Q: What are the target and the starting binder?

A: The target is a DUF1353 domain-containing protein from Lentisphaerota, possibly just one domain of it: MKIDVHKEDDRGNVYTLLEPLEYMGLTIPAGFESDGASVPRFFWQLVFPPGDSKALHAAFVHDYIYRTHPAGWTRADADKAFRELLIAGGIPARRANLAYYGVRWFGGGSWKEGKK

The binder is an antibody Fv, numbered sequentially along each chain: VH: QVQLQQSDAELVKPGASVKISCKASGYSITSGLLHWAKQKPEQGLEWIGYIIPSKGESKYNEKFKGKATLTADKSSSTAYMQLNSLTSEDSAVYFCKRNGDPHWGQGTTLTVSS VL: DIQMTQSPASLSVSVGETVTITCRASENIHNNVAWYQQKQGKSPQLLVYAATNLEDGVPSRFSGSGSGTQYSLKINSLQSEDFGSYYCQHELTLDWTFGGGTRLEIK

Predicted complex (target, then binder):
Amino acid sequence: MKIDVHKEDDRGNVYTLLEPLEYMGLTIPAGFESDGASVPRFFWQLVFPPGDSKALHAAFVHDYIYRTHPAGWTRADADKAFRELLIAGGIPARRANLAYYGVRWFGGGSWKEGKK
Amino acid sequence: QVQLQQSDAELVKPGASVKISCKASGYSITSGLLHWAKQKPEQGLEWIGYIIPSKGESKYNEKFKGKATLTADKSSSTAYMQLNSLTSEDSAVYFCKRNGDPHWGQGTTLTVSS
Amino acid sequence: DIQMTQSPASLSVSVGETVTITCRASENIHNNVAWYQQKQGKSPQLLVYAATNLEDGVPSRFSGSGSGTQYSLKINSLQSEDFGSYYCQHELTLDWTFGGGTRLEIK
Repeated sequence: MKIDVHKEDDRGNVYTLLEPLEYMGLTIPAGFESDGASVPRFFWQLVFPPGDSKALHAAFVHDYIYRTHPAGWTRADADKAFRELLIAGGIPARRANLAYYGVRWFGGGSWKEGKK
Repeated sequence: QVQLQQSDAELVKPGASVKISCKASGYSITSGLLHWAKQKPEQGLEWIGYIIPSKGESKYNEKFKGKATLTADKSSSTAYMQLNSLTSEDSAVYFCKRNGDPHWGQGTTLTVSS
Repeated sequence: DIQMTQSPASLSVSVGETVTITCRASENIHNNVAWYQQKQGKSPQLLVYAATNLEDGVPSRFSGSGSGTQYSLKINSLQSEDFGSYYCQHELTLDWTFGGGTRLEIK
């Protein structure tokens, strides 16, 4: 996965996808920016520690689905994918489960701000 | 709101070079990628390339390698495109565009005339 | 390079008519298409992104549709302010390409 990273004062690290990313029938376009906004800030320390890229795939997919509401994807589907991708990226299952419950319980606001 | 203000129209002679500017306001030029495009009169848009201003790294459409050079100045929040060895085929309107944002620069008209 | 073939090249229509402009991509672009309106002497203005999503402030008479390699922009009940040029663009990869454009003229 080719990415660029830059830091913004009001967003933290922002990651830009330099090539398309495929996941379960979704194609996330090159140029898509992920900042973890779909994950409540309280849970960021579980998955987005400084200098750690293990959660990037999960963040791109979760941010994309939350922002664009692709056909055939529910918020629950996105949250399940988030957990699976965190584990696949090397996040310990205990931390991945806590982050999953975080987005299940607190992610509704971010979902409503995305495209309906 | 993001705004991209481009430099004024240029009238230049064949063989010369020109440097078109694109000044970002409402955000730092270092936030993401900036694209450049060409539009000849009564013709479609053509992608020139992009720059990652935070790193100074660029990628070009093969048709524009050697013709265009993309740079950025972080301190002035301004991106630049230099066009070399100008011919009448370079007469066009040139646009800058922030990746992921709907706004385009207003365009810079370049006329290459003897 | 992904090629975008846009048709028709021009249309002359009356206010109140319905217009459909099409773009064919040379390969599957997975709904990563944008539609722009451009008035003479102005920069492109985004109408639709991701094939079907209306940009904020764009009138609901505009709509995008399609999938795979085939995409369309539809304008219902054309208004006099809708004349100008229209372009499709793929955004799947960072090496963008644009359709050849459609000039929409009001009778």

All structures and binding outcomes here are computed, not measured.

Q: Where does the Fv sit?

A: VH faces target strands carrying the acidic D4, E8 and E33, along with H6, R11 and T16. VL covers target loop residues L18, P20, P29 and A30, and reaches T27 and K115. Each mutant is compared with the baseline, the best design so far.

Q: True or false: VL N32->H is predicted to bind less tightly than the starting design.

A: False; it is predicted to bind more tightly. In CDR-L1, asparagine only rests against target P29. Histidine keeps that contact and adds a hydrogen bond to the target's T27 backbone, which probably explains the gain. This becomes the baseline.

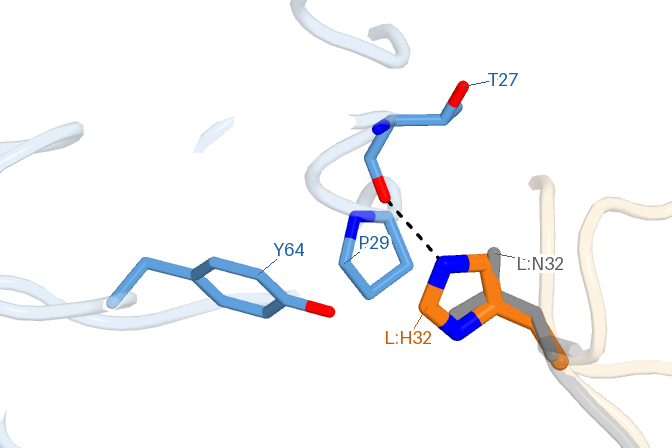
VL N32->H near target T27, P29 and Y64, with the old side chain gray, the new one orange and target residues blue. Only one of the repeated predictions is pictured each time, with dashes for its possible hydrogen bonds; the discussion ignores those that don't recur across predictions.

Q: Is VH S28->T + VL H32->N + VL L92->Y worth pursuing?

A: No, predicted binding is far worse. Restoring asparagine gives up the bond to target T27. In CDR-L3, tyrosine keeps leucine's contacts with target P20 and A30 and extends to T27, while VH T28 merely grazes target D9. The blame can't be divided here.

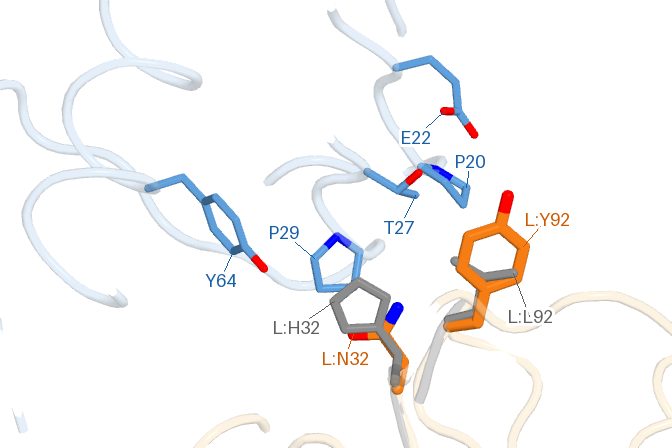
VL L92->Y and VL H32->N near target P20, E22, T27 and P29.

Q: Is VH N99->Q likely to strengthen binding?

A: No, it is probably neutral. This CDR-H3 residue trades a hydrogen bond to the target's G31 backbone for packing against G31. The baseline stays.

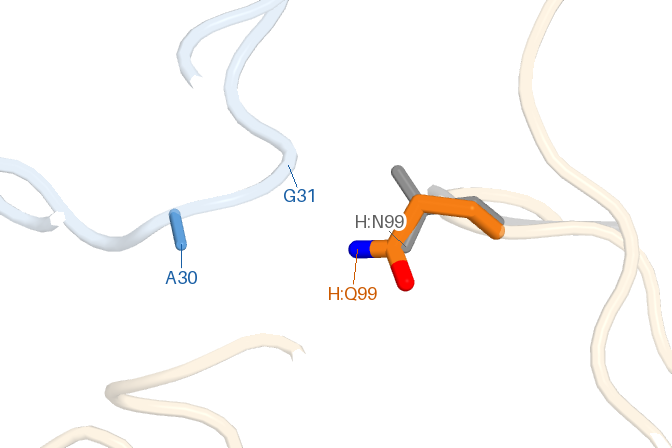
VH N99->Q beside target A30 and G31.

Q: Does VH G32->K + VH S54->G + VL L94->K improve affinity?

A: No, predicted affinity drops sharply, and the complex has no reliable placement. In the baseline, both VH residues only skim the target, whereas VL L94 lies against target L18 and A30. A charge may suit that nonpolar patch poorly, but no mutation is isolated.

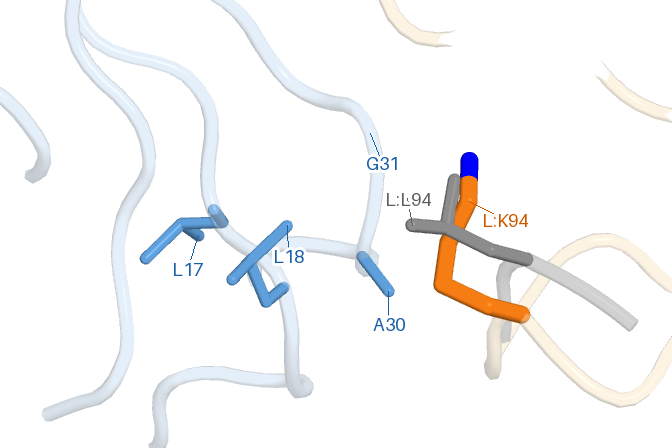
VL L94->K near target L17, L18, A30 and G31.

Q: True or false: VH N99->T + VL H30->I + VL L92->E should bind less tightly.

A: True, it is predicted to bind far less tightly, again without a dependable pose. Isoleucine can't make VL H30's hydrogen bond to target T27, glutamate replaces a leucine against target P20, and threonine may not reach target G31. Any of these could contribute.

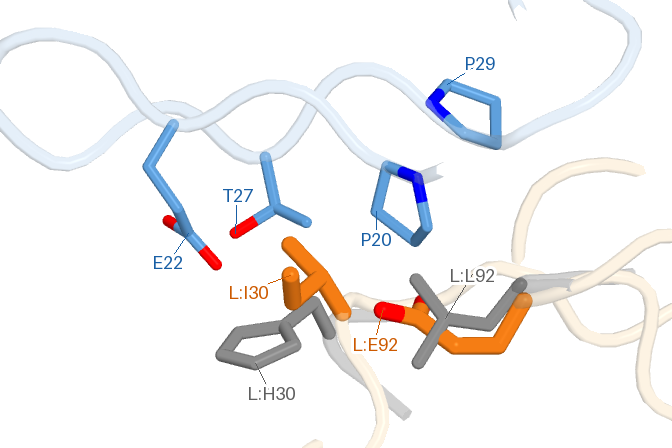
VL L92->E and VL H30->I laid onto the baseline's pose, near target P20, E22, T27 and P29.

Q: Is VH S54->R + VH N99->Q + VL D95->E worth pursuing?

A: Yes, it is predicted to bind better. In CDR-H2, serine hardly reaches the target, but arginine forms a salt bridge with target D4, hydrogen-bonds to the V5 backbone and leans on H6. VH Q99 packs against target G31 as it did alone, and neither residue at VL 95 makes steady contact. Arginine is a plausible contributor, though not isolated. All three enter the baseline.

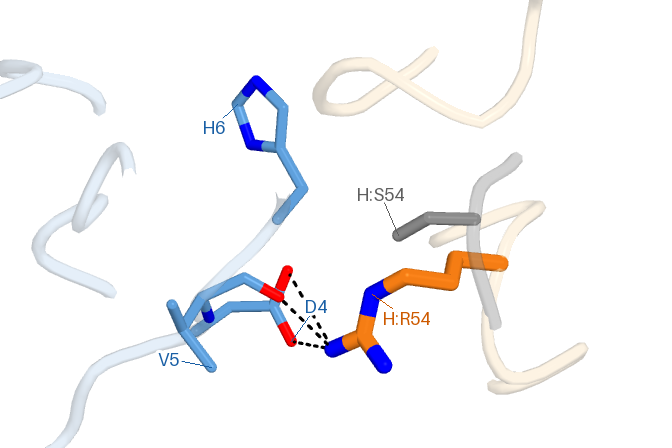
VH S54->R beside target D4, V5 and H6.

Q: Is VL L94->E likely to strengthen binding?

A: No, it probably weakens it greatly, and no convincing pose emerges. Leucine covers target L18 and A30, where a carboxylate would presumably lose water without gaining a charged partner.

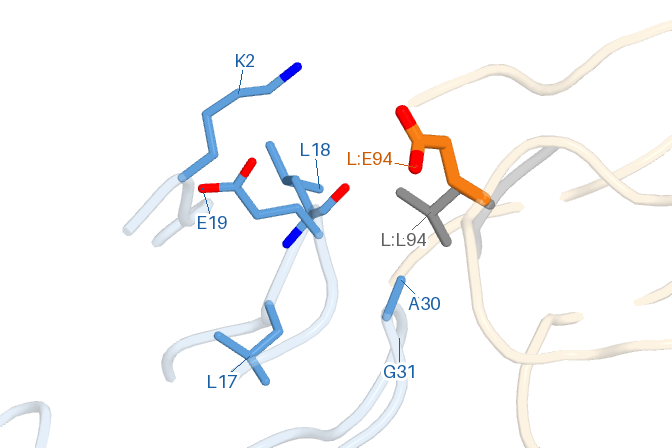
VL L94->E near target L18, E19 and A30.

Q: Does VL L92->F improve affinity?

A: No, predicted affinity falls steeply. Phenylalanine retains the packing on target P20 and the backbone bond to A30, and also touches T27, so the contacts don't explain the loss. The earlier tyrosine mutant also fared badly, suggesting that an aromatic ring fits poorly here.

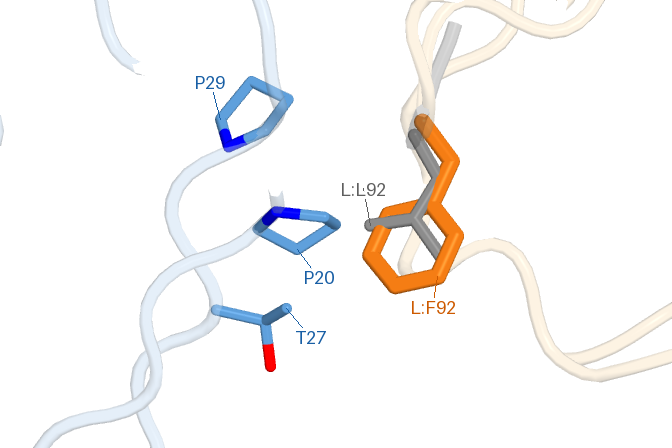
VL L92->F near target P20, T27 and P29.

Q: True or false: VH G100->R is expected to bind less tightly.

A: False; predicted binding is tighter. This CDR-H3 glycine has no steady contact, while arginine bridges to both target E8 and E33. The two acids apparently outweigh the like charge of nearby target R11. VL N53 also gains packing against target K115. This is the new baseline.

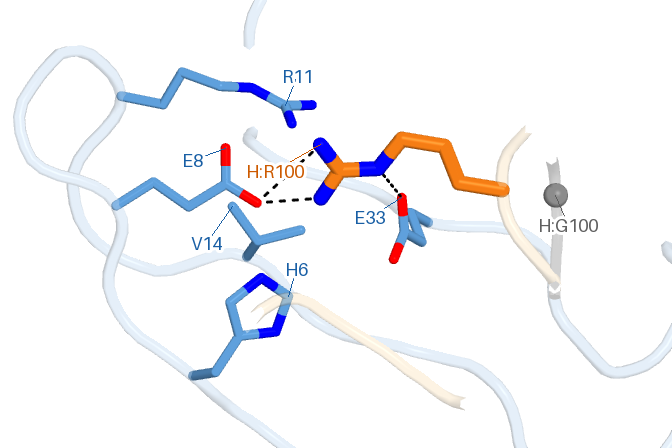
VH G100->R among target H6, E8, R11 and E33.

Q: Is VL H30->T worth pursuing?

A: Not for binding, which is predicted to be about the same. Threonine loses histidine's hydrogen bond to target T27 but still rests against it, so that bond seems dispensable. The baseline keeps histidine.

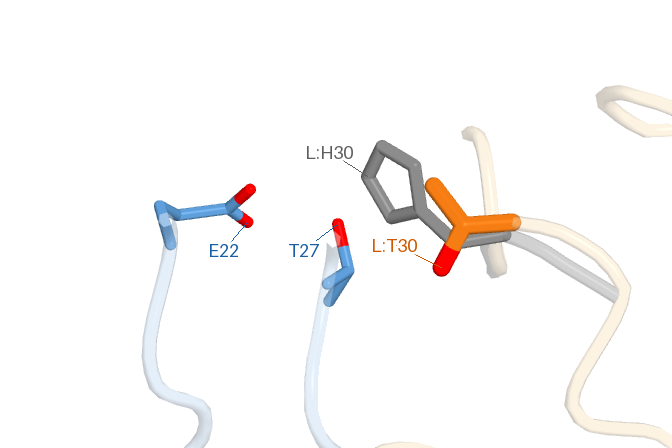
VL H30->T beside target E22 and T27.

Q: Is VH R54->S likely to strengthen binding?

A: No, it is probably neutral. Serine gives up arginine's bonds to target D4 and V5 and its packing on H6, while VH S31 gains contact with target E8. Arginine's contacts therefore seem to add little in this background, which cautions against crediting it with the earlier gain. The baseline keeps it.

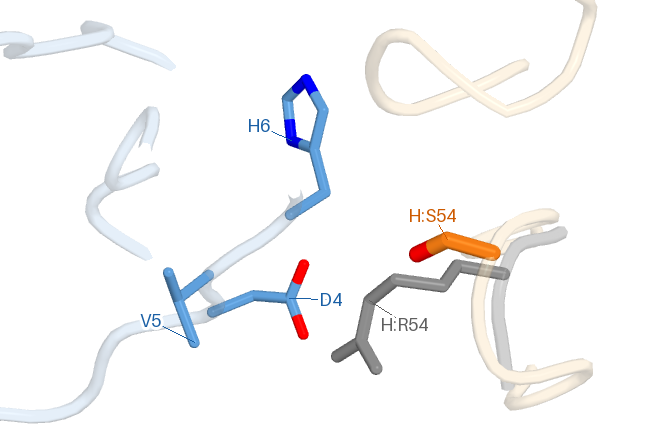
VH R54->S beside target D4, V5 and H6.

Q: Does VH S31->F improve affinity?

A: No, predicted affinity is steady. In CDR-H1, serine just brushes target H6 and E8, and phenylalanine lies against both. Covering these polar residues seems to earn little, and serine stays.

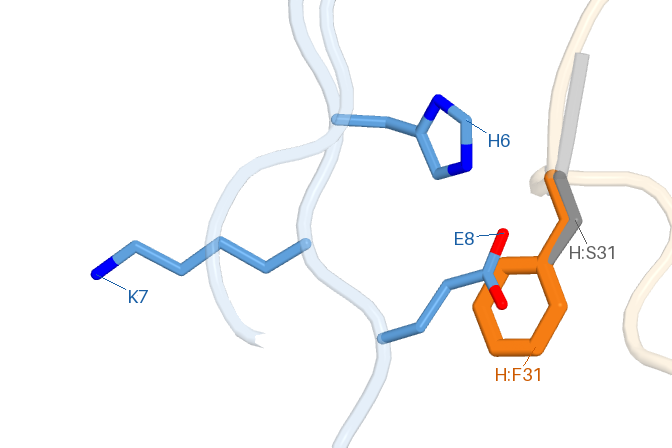
VH S31->F near target H6, K7 and E8.

Q: True or false: VH G32->L should bind less tightly.

A: True, predicted binding is weaker. Glycine sits lightly against target H6 and E33, whereas leucine finds no steady contact. VH S31 and I52 gain contacts, but VH L33 leaves target T16 and VL N53 stops packing on K115. A side chain here may shift the loop and the Fv's seating.

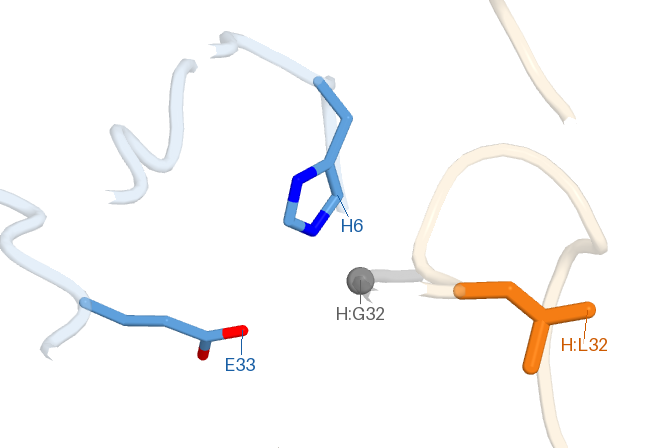
VH G32->L near target H6 and E33.

Q: Is VL L94->A worth pursuing?

A: No, it is predicted to bind much worse. Alanine scarcely reaches target L18 and A30. Packing on target T16 and K115 also goes, and new contacts from VH S31 and I52 don't compensate. Since alanine adds no charge, leucine's nonpolar bulk itself appears to matter.

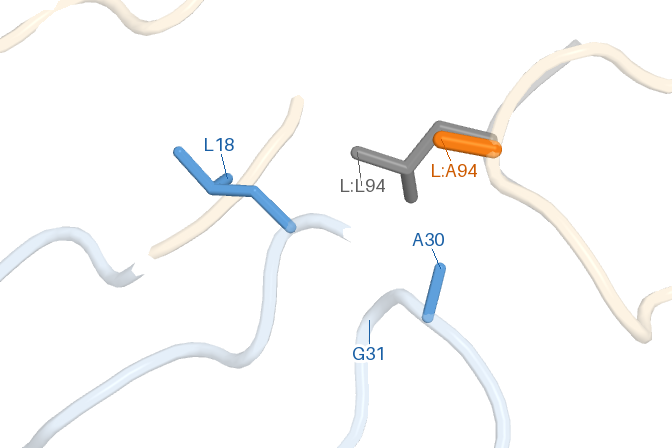
VL L94->A near target L18, A30 and G31.

Q: Is VH R100->K + VL H32->S + VL N53->E likely to strengthen binding?

A: No, it probably weakens it. Lysine keeps the salt bridges to target E8 and E33. Serine, however, loses the bond to target T27 and most contact with P29. In CDR-L2, glutamate only grazes target K115 despite the opposite charge, where asparagine formed a hydrogen bond. The VL losses are plausible causes, but neither is isolated.

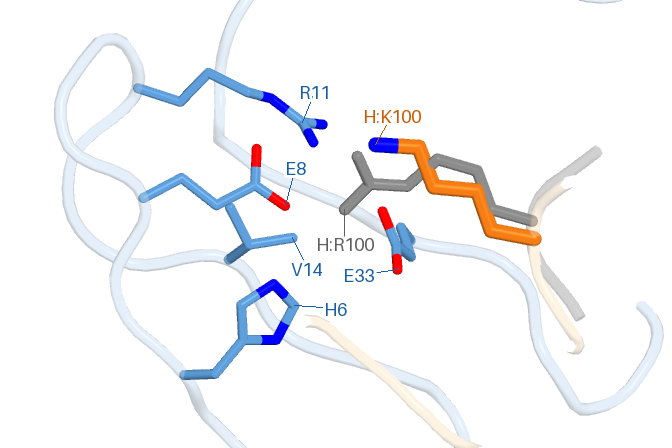
VH R100->K among target H6, E8, R11 and E33.

Q: Does VL L92->V improve affinity?

A: No, predicted affinity is about level. Valine keeps the backbone bond to target A30 but stops packing on P20, and VL N53 loses its packing on K115. This position seems to tolerate a smaller aliphatic residue better than a ring. Leucine stays.

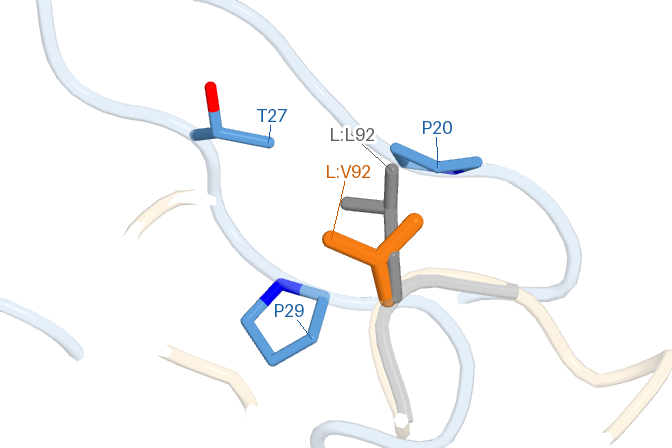
VL L92->V near target P20, T27 and P29.

Q: True or false: VH S31->Q + VH I52->V + VL E91->D is expected to bind less tightly.

A: False; predicted binding is roughly equal. Glutamine gains packing on target H6 and E8, valine mostly withdraws from D4, and either acid at VL 91 only skims P29 and A30. The effects may be small or may cancel. None is kept.

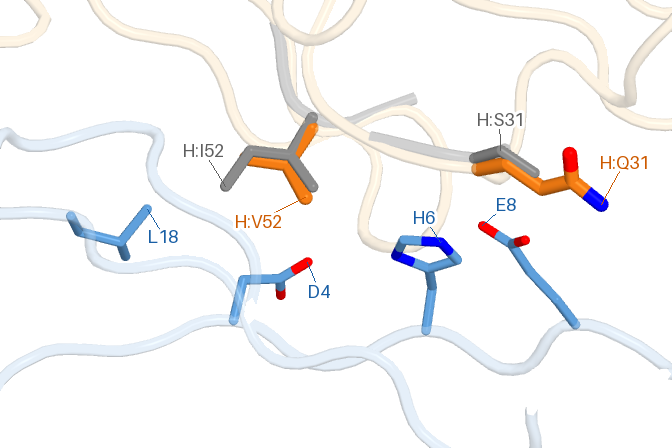
VH S31->Q and VH I52->V near target D4, H6, E8 and L18.

Q: Is VH Q99->D + VL N53->W + VL L92->V worth pursuing?

A: No, predicted binding is far worse. Aspartate loses most contact with target G31 and brings negative charge toward an acidic region. Tryptophan touches target K115 without asparagine's hydrogen bond. VH L33 also leaves target T16, and VH I52 shifts from D4 to L18. Valine again keeps only the A30 backbone bond and was neutral alone, so suspicion falls on the other two mutations or the combination.

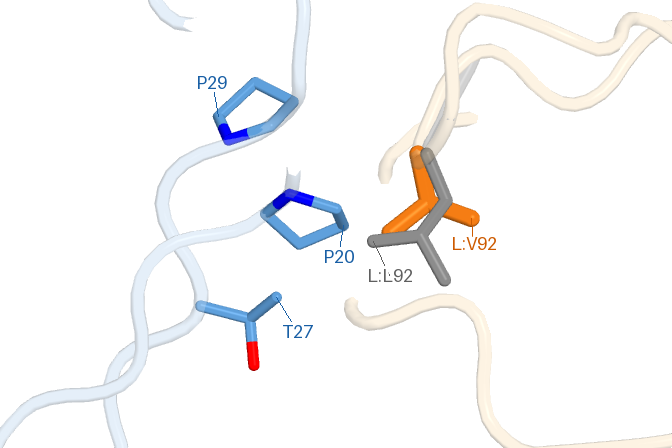
VL L92->V near target P20, T27 and P29.

Q: Which design is best overall?

A: The one carrying VH S54->R + VH N99->Q + VH G100->R + VL N32->H + VL D95->E. It is predicted to bind far better than the start, with a confidently modelled interface: VH: QVQLQQSDAELVKPGASVKISCKASGYSITSGLLHWAKQKPEQGLEWIGYIIPRKGESKYNEKFKGKATLTADKSSSTAYMQLNSLTSEDSAVYFCKRQRDPHWGQGTTLTVSS VL: DIQMTQSPASLSVSVGETVTITCRASENIHNHVAWYQQKQGKSPQLLVYAATNLEDGVPSRFSGSGSGTQYSLKINSLQSEDFGSYYCQHELTLEWTFGGGTRLEIK

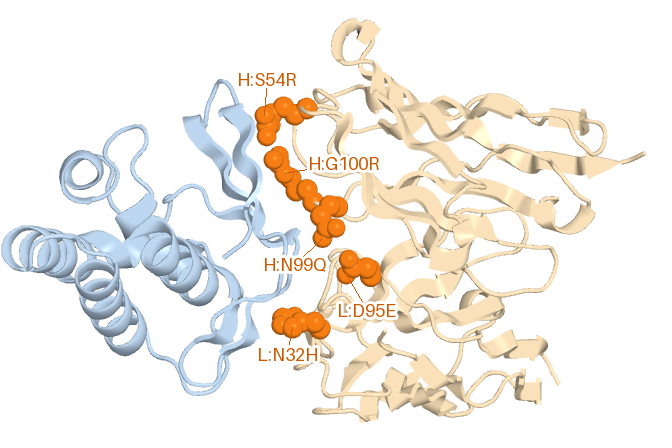
The final complex, with the target pale blue, the binder pale orange and side chains that differ from the start as orange spheres.

Q: What does this target want from a binder?

A: The predictions favor a long, positive side chain at VH 100 to pair with target E8 and E33, histidine at VL 32 to meet the T27 backbone and P29, and leucine at VL 94 to cover L18 and A30. Single mutations support each of these. They also favor glycine at VH 32 and a modest aliphatic residue at VL 92, whose backbone bonds to target A30.

VH R54 and K55 complement target D4, though the arginine appears dispensable. VL N53 at target K115 looks worth keeping, on evidence from combined mutations only. VH 31 and VL 30 accept some variation, and VH 99 takes asparagine or glutamine.

The predictions argue against charge or a tiny side chain at VL 94, aromatic rings at VL 92 and bulk at VH 32. Extra contact alone is no assurance of better predicted binding.